# Editing an antibody Fv against toxin RelG

The target is the bacterial toxin RelG: MGYTLRYHPSVKTEDLPKLDKRTAARIREAIETRLLTAPEEYGEPLRRTLKGYWKLRVGDYRVVFRVRDSDILILGIIHRKEVYRVMEKKRTKDSKR

Starting Fv, with each chain numbered sequentially: VH: QVQLQESGPGLVKPSETLSLTCTVSGFDISKSAKHWVRQAPGKGLEWLGVIYRFGRTSYNTPFTSRLTISVDTSKNQFSLKLSSVTAADTAVYYCARLKGAGFAHWGQGTLVTVSS VL: EIVLTQSPDFQSVTPKEKVTITCRASQSVDENLHWYQQKPDQSPKLLIKHADDLLSGIPSRFSGSGSGTDFTLTINSLEAEDAATYYCQQNYRPPITFGQGTKLEIK

Co-folded model of the target and the binder:
Amino acid sequence: MGYTLRYHPSVKTEDLPKLDKRTAARIREAIETRLLTAPEEYGEPLRRTLKGYWKLRVGDYRVVFRVRDSDILILGIIHRKEVYRVMEKKRTKDSKR
Amino acid sequence: QVQLQESGPGLVKPSETLSLTCTVSGFDISKSAKHWVRQAPGKGLEWLGVIYRFGRTSYNTPFTSRLTISVDTSKNQFSLKLSSVTAADTAVYYCARLKGAGFAHWGQGTLVTVSS
Amino acid sequence: EIVLTQSPDFQSVTPKEKVTITCRASQSVDENLHWYQQKPDQSPKLLIKHADDLLSGIPSRFSGSGSGTDFTLTINSLEAEDAATYYCQQNYRPPITFGQGTKLEIK
């Protein structure tokens, strides 16, 4: 038994295309080796309007995610300076449980 | 308040198994990774291994054949067993909690001496 | 396995002076590098996480910098209570590794 990794559709359509291959591979490795292993030990909780979400630091990028039971949902792969702006915009578009 | 405390025999004979228990309070042991670290007298810190939330373990390379880490969530405890010990295994043993990328919480440490 | 090499191994320092300790990683660890202080007969104490993020309750004379492979811990005005051994540690990739330590003594 372990964590199951899922990606919000906007990650694949909006975030990943902006990354060069080396950066994308580095981020994928970090997700697979750190988040799948211990998401709440490697991640840090976000605050304010993004309370309940977490971030994983990978260079200048932040992997924004949420954990429910054994599911890890990747919500964004966003430059560190833009996390709140971009995530608030994505969250406004979404209806979720 | 988060607390960890090591317990177990302070003296172990060569070739036998070193066995320690960490008793935890102040956090949900069933949702946390649980780590062991040791320090030989006058030496540096050495990570031994971890048991994760779902029971998977990861051991530092020199210990893969001798180390077992286990958990008893009903007692809020996790344990270390190191088989076939030698004088080189004499050390202070710590249990520790990694959170927010760093080991923010440590037990007080327990010295285990391997001697005839 | 990621090896962390600290420098110096030992330093004797006059109070009020600036102390610099370095940690070099054998491969990039991004900012996943943390600093600990350990006094005799005590458990390690986390000072700095993520290279430069000072923990609450740690004196502001402590600071950290670096990313990738080269990291520095600085104590700007050494106090007598800062006599201790300092360790860097990475958790970028298992196995978790520590530097060999830097022992600071007060002259």
């Amino acid at each position: 038994m372990g964590y199951t990794l899922r990606y919000h559709p906007s990650v694949k359509t909006e975030d990943l295309p902006k990354l060069d291959k080396r950066t994308a591979a580095r981020i994928r490795e970090a997700i697979e080796t750190r988040l799948l292993t211990a998401p709440e030990e490697y991640g840090e909780p976000l605050r304010r309007t993004l309370k309940g979400y977490w971030k994983l630091r990978v260079g200048d990028y932040r992997v924004v995610f949420r954990v429910r039971d054994s599911d890890i949902l990747i919500l964004g792969i966003i430059h560190r300076k833009e996390v709140y702006r971009v995530m608030e915009k994505k969250r406004t578009k979404d209806s979720k449980r | 308040q988060v607390q960890l405390q090591e317990s177990g025999p302070g003296l172990v004979k060569p070739s036998e198994t070193l066995s320690l228990t960490c008793t935890v309070s102040g956090f949900d042991i069933s949702k946390s990774a649980k780590h062991w670290v040791r320090q030989a007298p006058g030496k540096g810190l050495e990570w031994l291994g971890v048991i994760y939330r779902f029971g998977r373990t990861s051991y530092n390379t020199p210990f893969t054949s001798r180390l077992t880490i286990s958990v008893d969530t009903s007692k809020n405890q996790f344990s270390l067993k190191l088989s076939s010990v030698t004088a080189a295994d004499t050390a202070v043993y710590y249990c520790a909690r990694l959170k927010g990328a760093g080991f923010a919480h440590w037990g007080q440490g327990t010295l285990v001496t391997v001697s005839s | 396995e990621i090896v962390l090499t600290q420098s110096p191994d030992f330093q004797s320092v006059t109070p009020k002076e600036k102390v610099t300790i370095t940690c070099r990683a054998s491969q990039s660890v991004d900012e996943n590098l943390h600093w600990y202080q350990q006094k005799p007969d005590q458990s390690p104490k986390l000072l700095i996480k993520h290279a430069d993020d000072l923990l609450s309750g740690i004196p502001s004379r402590f600071s950290g910098s670096g990313s990738g492979t080269d990291f520095t811990l600085t104590i700007n005005s050494l106090e007598a209570e800062d006599a201790a051994t300092y360790y860097c540690q990475q958790n970028y990739r298992p196995p978790i590794t520590f530097g060999q330590g830097t022992k600071l003594e007060i002259k």

All structures and binding outcomes here are computed predictions, and none has been measured.

## Design 1

Heavy S58N + light I96Y changes Ser58 in CDR-H2 and Ile96 in CDR-L3, neither in steady contact with RelG. Introduced into the starting baseline, the pair produces a predicted gain in binding and is kept. Light Tyr96 hydrogen-bonds to target Tyr42, while heavy Asn58 makes no steady contact. The new hydroxyl plausibly explains the gain, though neither edit is tested alone.

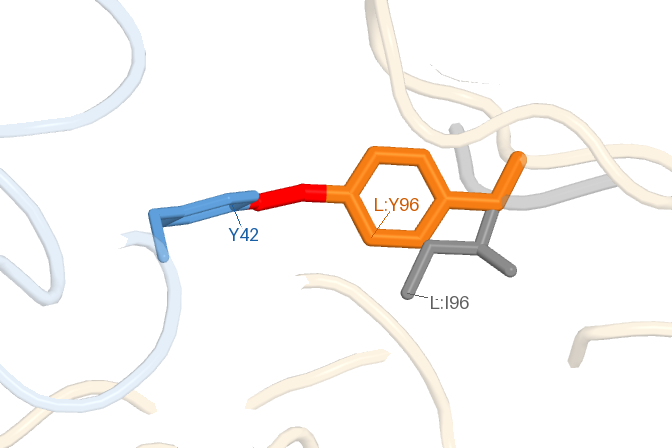
Light I96Y beside target Tyr42, with the old side chain gray, the new one orange and target residues blue. In every panel, a dashed line is a polar contact in that particular model; the description keeps to bonds found in a majority of the models.

## Design 2

Heavy R53I + A101R changes Arg53 in CDR-H2, which hydrogen-bonds to the target Asp69 backbone, and Ala101 in CDR-H3, which shares a backbone hydrogen bond with target Glu41. The design is predicted to fall far short of the baseline and is dropped. Heavy Ile53 rests against target Glu40, and heavy Arg101 only grazes Glu41. Losing both hydrogen bonds probably outweighs the contacts gained elsewhere.

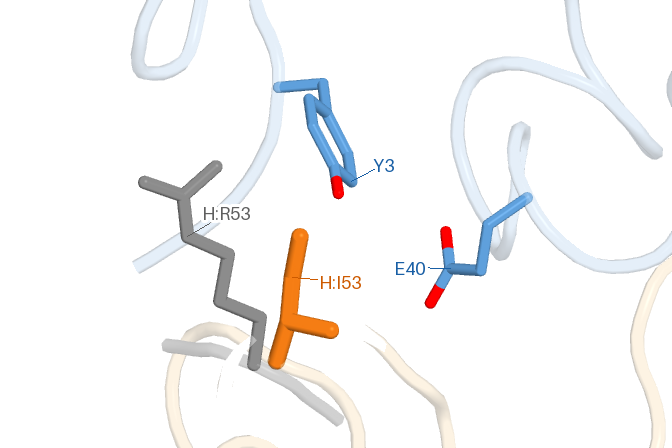
Heavy R53I near target Tyr3 and Glu40, with the old binder overlaid on the new pose.

## Design 3

Heavy Y52H + light E31F replaces Tyr52 in CDR-H2, which lies against target Thr37, and Glu31 in CDR-L1, which contacts target Arg57 and hydrogen-bonds to the Gly59 backbone. Predicted affinity declines, so the baseline stands. Heavy His52 still meets Thr37. Light Phe31 lies against Arg57 and Gly59, but its ring lacks glutamate's hydrogen bond and negative charge, a likely cost beside an arginine.

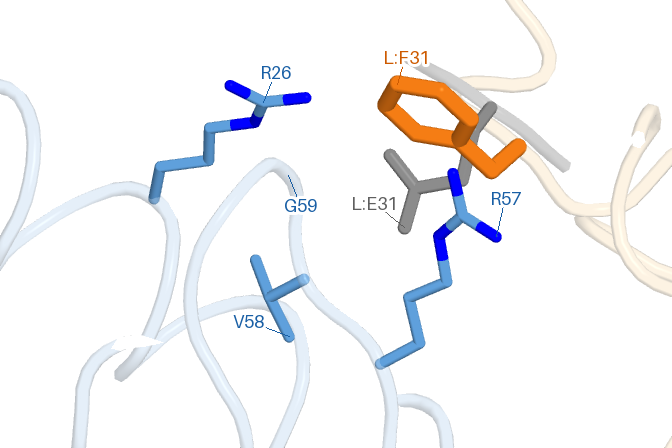
Light E31F with target Arg26, Arg57, Val58 and Gly59.

## Design 4

Heavy R53Y + light N91D replaces the arginine bonded to the target Asp69 backbone and a CDR-L3 asparagine that brushes target Tyr42. The pair is modelled as strongly affinity-reducing and is discarded. The complex cannot be placed reliably, so no new contacts can explain the loss.

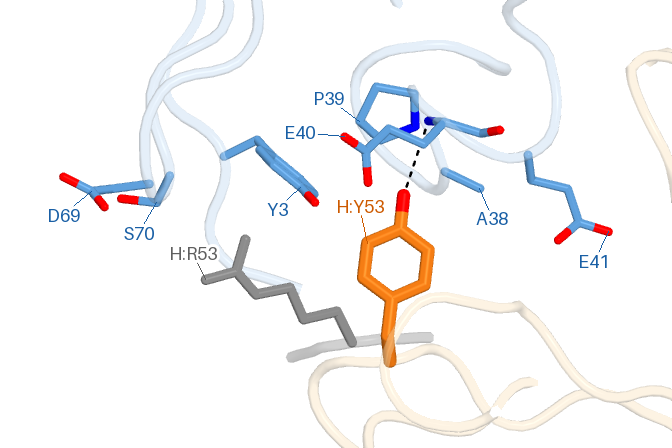
Heavy R53Y among target residues including Tyr3, Glu40 and Asp69.

## Design 5

Light E31F + N91W puts aromatic rings in place of Glu31, which contacts target Arg57 and Gly59, and Asn91, which skims target Tyr42. Added to the baseline, these edits produce a large predicted loss in binding and are not kept. No dependable binding geometry emerges. Light E31F also appears in the milder loss of design 3, hinting that tryptophan adds a penalty.

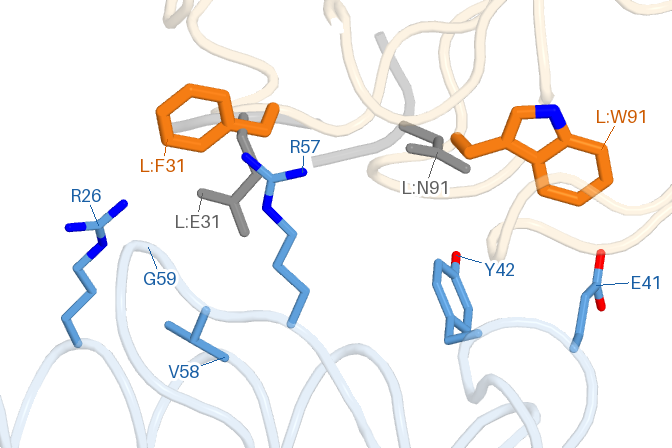
Light E31F + N91W with target residues including Arg26, Tyr42, Arg57 and Gly59.

## Design 6

Heavy R53F + light K49R changes the partner of target Asp69 and a framework lysine salt-bridged to target Glu44. The design underperforms the baseline in predicted binding and is set aside. Light Arg49 preserves the bridge. Heavy Phe53 trades the Asp69 bond for packing against target Tyr3, and heavy Phe54 loses target Gly2, so the heavy edit is the likelier cause.

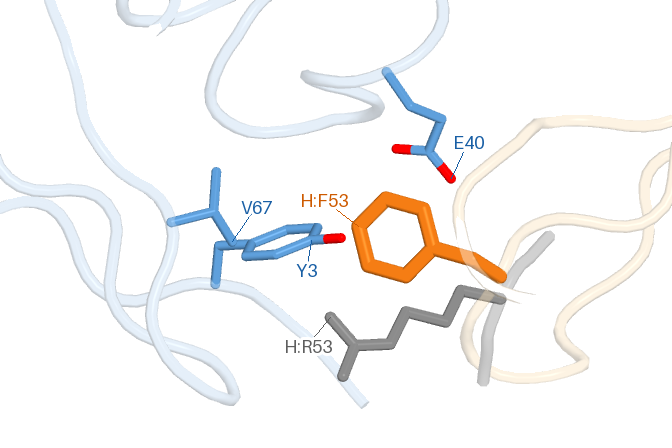
Heavy R53F near target Tyr3, Glu40 and Val67, with the old binder overlaid on the new pose.

## Design 7

Heavy F103L + light P94E alters Phe103 in CDR-H3 and Pro94 in CDR-L3, neither of which consistently touches RelG. Predicted affinity improves, and this design becomes the baseline. The new residues also lack steady contacts. However, heavy Lys99 gains a salt bridge to target Glu41 and a hydrogen bond to the Glu40 backbone, while light Asn32 hydrogen-bonds to target Arg34. The benefit may be indirect, through how the loops settle.

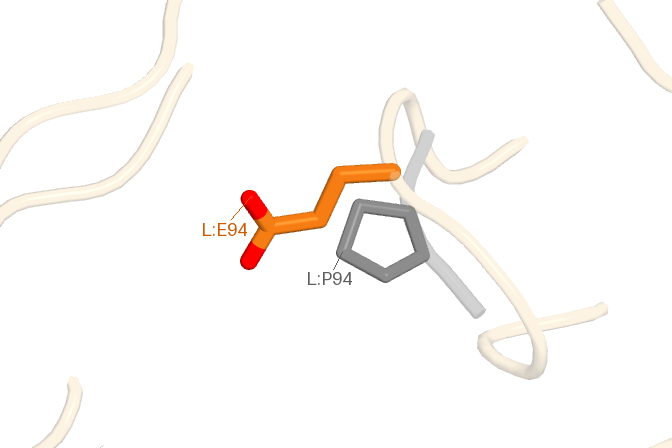
Light P94E, with no target residue close enough to draw.

## Design 8

Light E31W + R93H replaces two charged residues. In this baseline, light Glu31 salt-bridges target Arg26 and Arg57, contacts Val58 and hydrogen-bonds to the Gly59 backbone, while light Arg93 in CDR-L3 pairs with target Glu29. The edits are computed to be strongly affinity-reducing and are dropped. The resulting pose is uncertain, but removing the charges behind these bridges is a plausible cause.

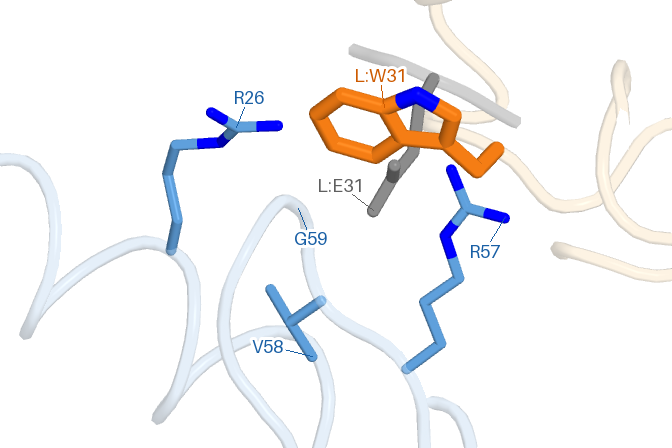
Light E31W with target Arg26, Arg57, Val58 and Gly59.

## Design 9

Heavy S32H + light N91D changes Ser32 in CDR-H1, which grazes target Glu41, and Asn91, which brushes target Arg34 and Tyr42. Introduced into the baseline, the pair causes a large predicted loss in binding and is discarded. Heavy His32 packs against and hydrogen-bonds to Glu41, and light Asp91 still skims Tyr42. However, heavy Lys99 loses its bonds to target Glu40 and Glu41, and heavy Arg53 loses a salt bridge to target Asp69. Histidine may displace a better partner for Glu41, although light N91D also features in the loss of design 4.

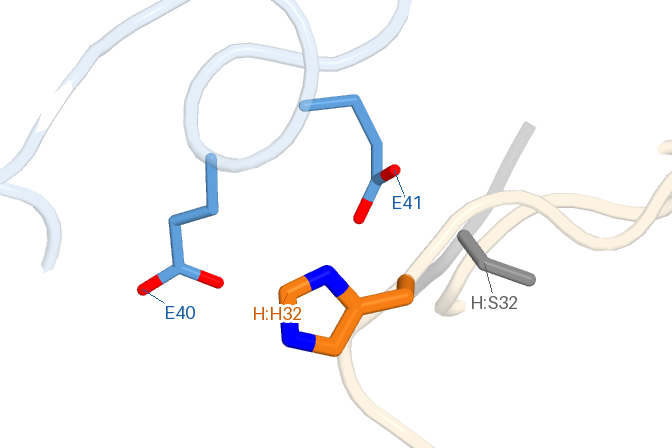
Heavy S32H beside target Glu40 and Glu41.

## Design 10

Heavy R53K + F54Y makes conservative swaps in CDR-H2. Arg53 holds target Asp69 by a salt bridge and a backbone hydrogen bond, while Phe54 covers target Met1, Gly2, Tyr3 and Ser70. The design is predicted to trail the baseline by a wide margin and is dropped. Heavy Lys53 hydrogen-bonds to Tyr3 instead, heavy Tyr54 takes over the Asp69 backbone bond, and heavy Lys99 loses target Glu40 and Glu41. Positive charge alone apparently cannot replace arginine's longer, forked side chain.

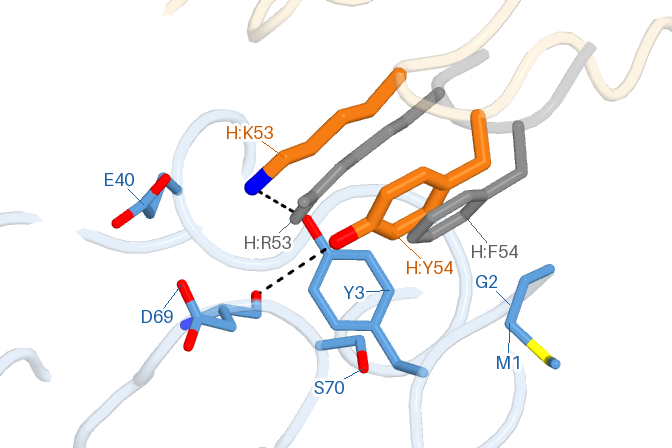
Heavy R53K + F54Y with target Met1, Gly2, Tyr3, Glu40, Asp69 and Ser70.

## Design 11

Heavy R56T + L98G shortens Arg56 in CDR-H2, which just reaches target Thr37, and Leu98 in CDR-H3, which sits against target Glu41 and Tyr42. Modelled affinity declines, leaving the baseline unchanged. Heavy Thr56 has no steady contact, and heavy Gly98 only skims Glu40 and Glu41. Target Glu41 gains heavy Ala33 and His35 as partners but loses its bridge to heavy Arg97. Removing leucine probably loosens the packing here.

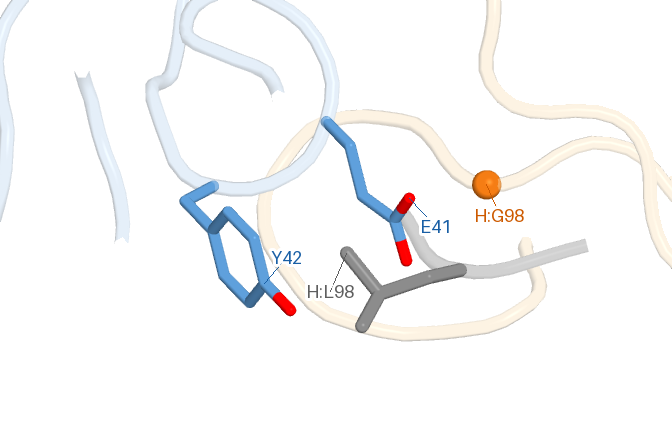
Heavy L98G beside target Glu41 and Tyr42.

## Design 12

Heavy Y52S + R53K replaces the ring lying on target Thr37 and Ala38 and the arginine holding target Asp69. The pair is predicted to be strongly affinity-reducing and is not kept. Heavy Ser52 makes no lasting contact, and heavy Lys53 bridges to target Glu40. The pose shifts, and heavy Phe54 leaves target Met1, Gly2 and Ser70, suggesting that the original pair keeps CDR-H2 in register.

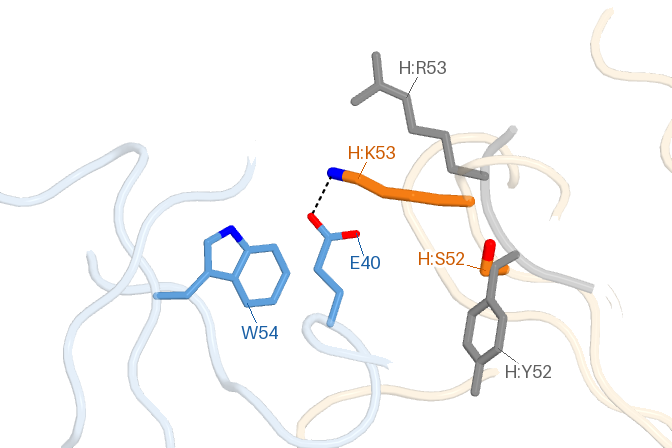
Heavy Y52S + R53K near target Glu40 and Trp54, with the old binder overlaid on the new pose.

## Design 13

Heavy A101I + light D30Q changes Ala101, now lightly touching target Glu41 and Tyr42, and Asp30 in CDR-L1, salt-bridged to target Arg26. Placed in the baseline, the edits produce a large computed loss in binding and are discarded. Heavy Ile101 presses against Tyr42, and light Gln30 swaps the bridge for a hydrogen bond to target Arg34. Heavy Leu98 loses Tyr42, and heavy Arg53 and Arg97 lose their salt bridges. Crowding in CDR-H3 and the missing charge could both contribute.

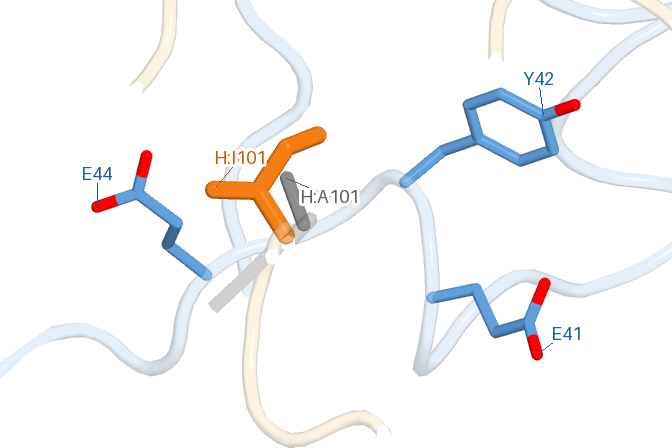
Heavy A101I near target Glu41, Tyr42 and Glu44, with the old binder overlaid on the new pose.

## Design 14

Heavy F54K + light Y92E puts charges in place of Phe54, which covers the target's N-terminus and Ser70, and Tyr92 in CDR-L3, which grazes target Glu29 and Arg34. The design is expected to bind far less well than the baseline and is dropped. Light Glu92 bridges to Arg34, and heavy Lys54 contacts target Tyr3 and hydrogen-bonds to Ser70. Yet heavy Arg53 loses both links to target Asp69, so the phenyl ring may help position its neighbour.

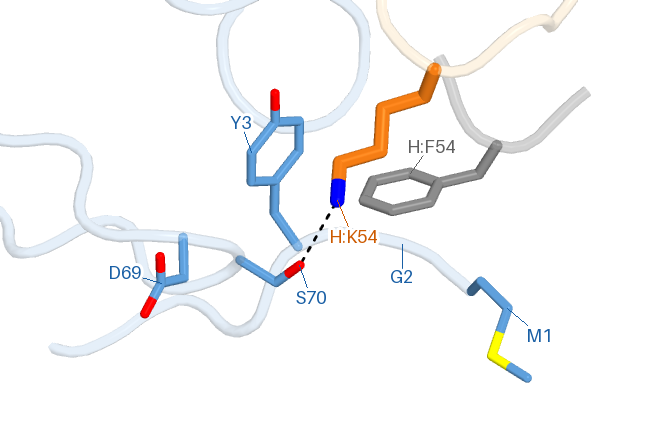
Heavy F54K with target Met1, Gly2, Tyr3, Asp69 and Ser70.

## Design 15

Heavy S32A + light D53E changes Ser32, which brushes target Glu41, and Asp53 in CDR-L2, which sits near the like-charged target Glu44. Predicted affinity improves over the baseline, and both edits are kept. Light Glu53 remains near Glu44 but gains a salt bridge to target Arg57, probably through its extra length. Heavy Ala32 still only brushes Glu41, while heavy Ala33 now packs against it. Either edit could contribute.

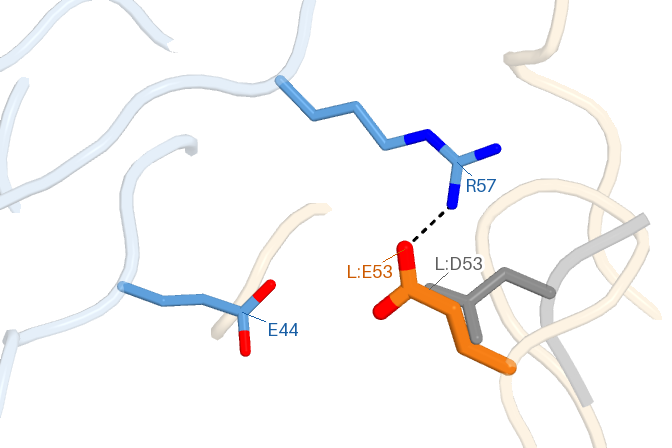
Light D53E with target Glu44 and Arg57.

## The best design and what the predictions favor

Design 15 is best overall, with a confidently modelled interface and far better predicted binding than the start. It carries heavy S32A + S58N + F103L and light D53E + P94E + I96Y.

Final sequence: VH: QVQLQESGPGLVKPSETLSLTCTVSGFDISKAAKHWVRQAPGKGLEWLGVIYRFGRTNYNTPFTSRLTISVDTSKNQFSLKLSSVTAADTAVYYCARLKGAGLAHWGQGTLVTVSS VL: EIVLTQSPDFQSVTPKEKVTITCRASQSVDENLHWYQQKPDQSPKLLIKHADELLSGIPSRFSGSGSGTDFTLTINSLEAEDAATYYCQQNYREPYTFGQGTKLEIK

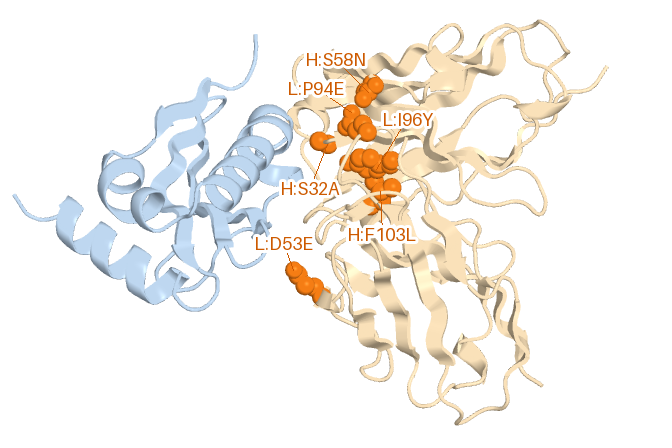
The final complex, with the target pale blue, the binder pale orange and side chains that differ from the start as orange spheres.

Because edits come in pairs, preferences at single positions are inferences. On the heavy chain, the predictions favor Arg53 for target Asp69, flanked by aromatic Tyr52 on target Thr37 and Ala38 and Phe54 on the target's N-terminus. Around target Glu40, Glu41 and Tyr42, they favor positive heavy Lys31 and Arg97, hydrophobic heavy Leu98, and small residues at heavy 32 and 101, with the CDR-H3 backbone bonding to Glu41.

On the light chain, they favor acids at 30, 31, 52 and 53 facing target Arg26 and Arg57, positive side chains at 49 and 93 for target Glu44 and Glu29, and a tyrosine at 96 to hydrogen-bond with target Tyr42.

The predictions disfavor replacing heavy Arg53, even with lysine, trimming heavy Tyr52 or Leu98, enlarging heavy 32 or 101, and putting aromatics at light 31 or aspartate or tryptophan at light 91. They favor adding contacts while keeping the existing ones intact.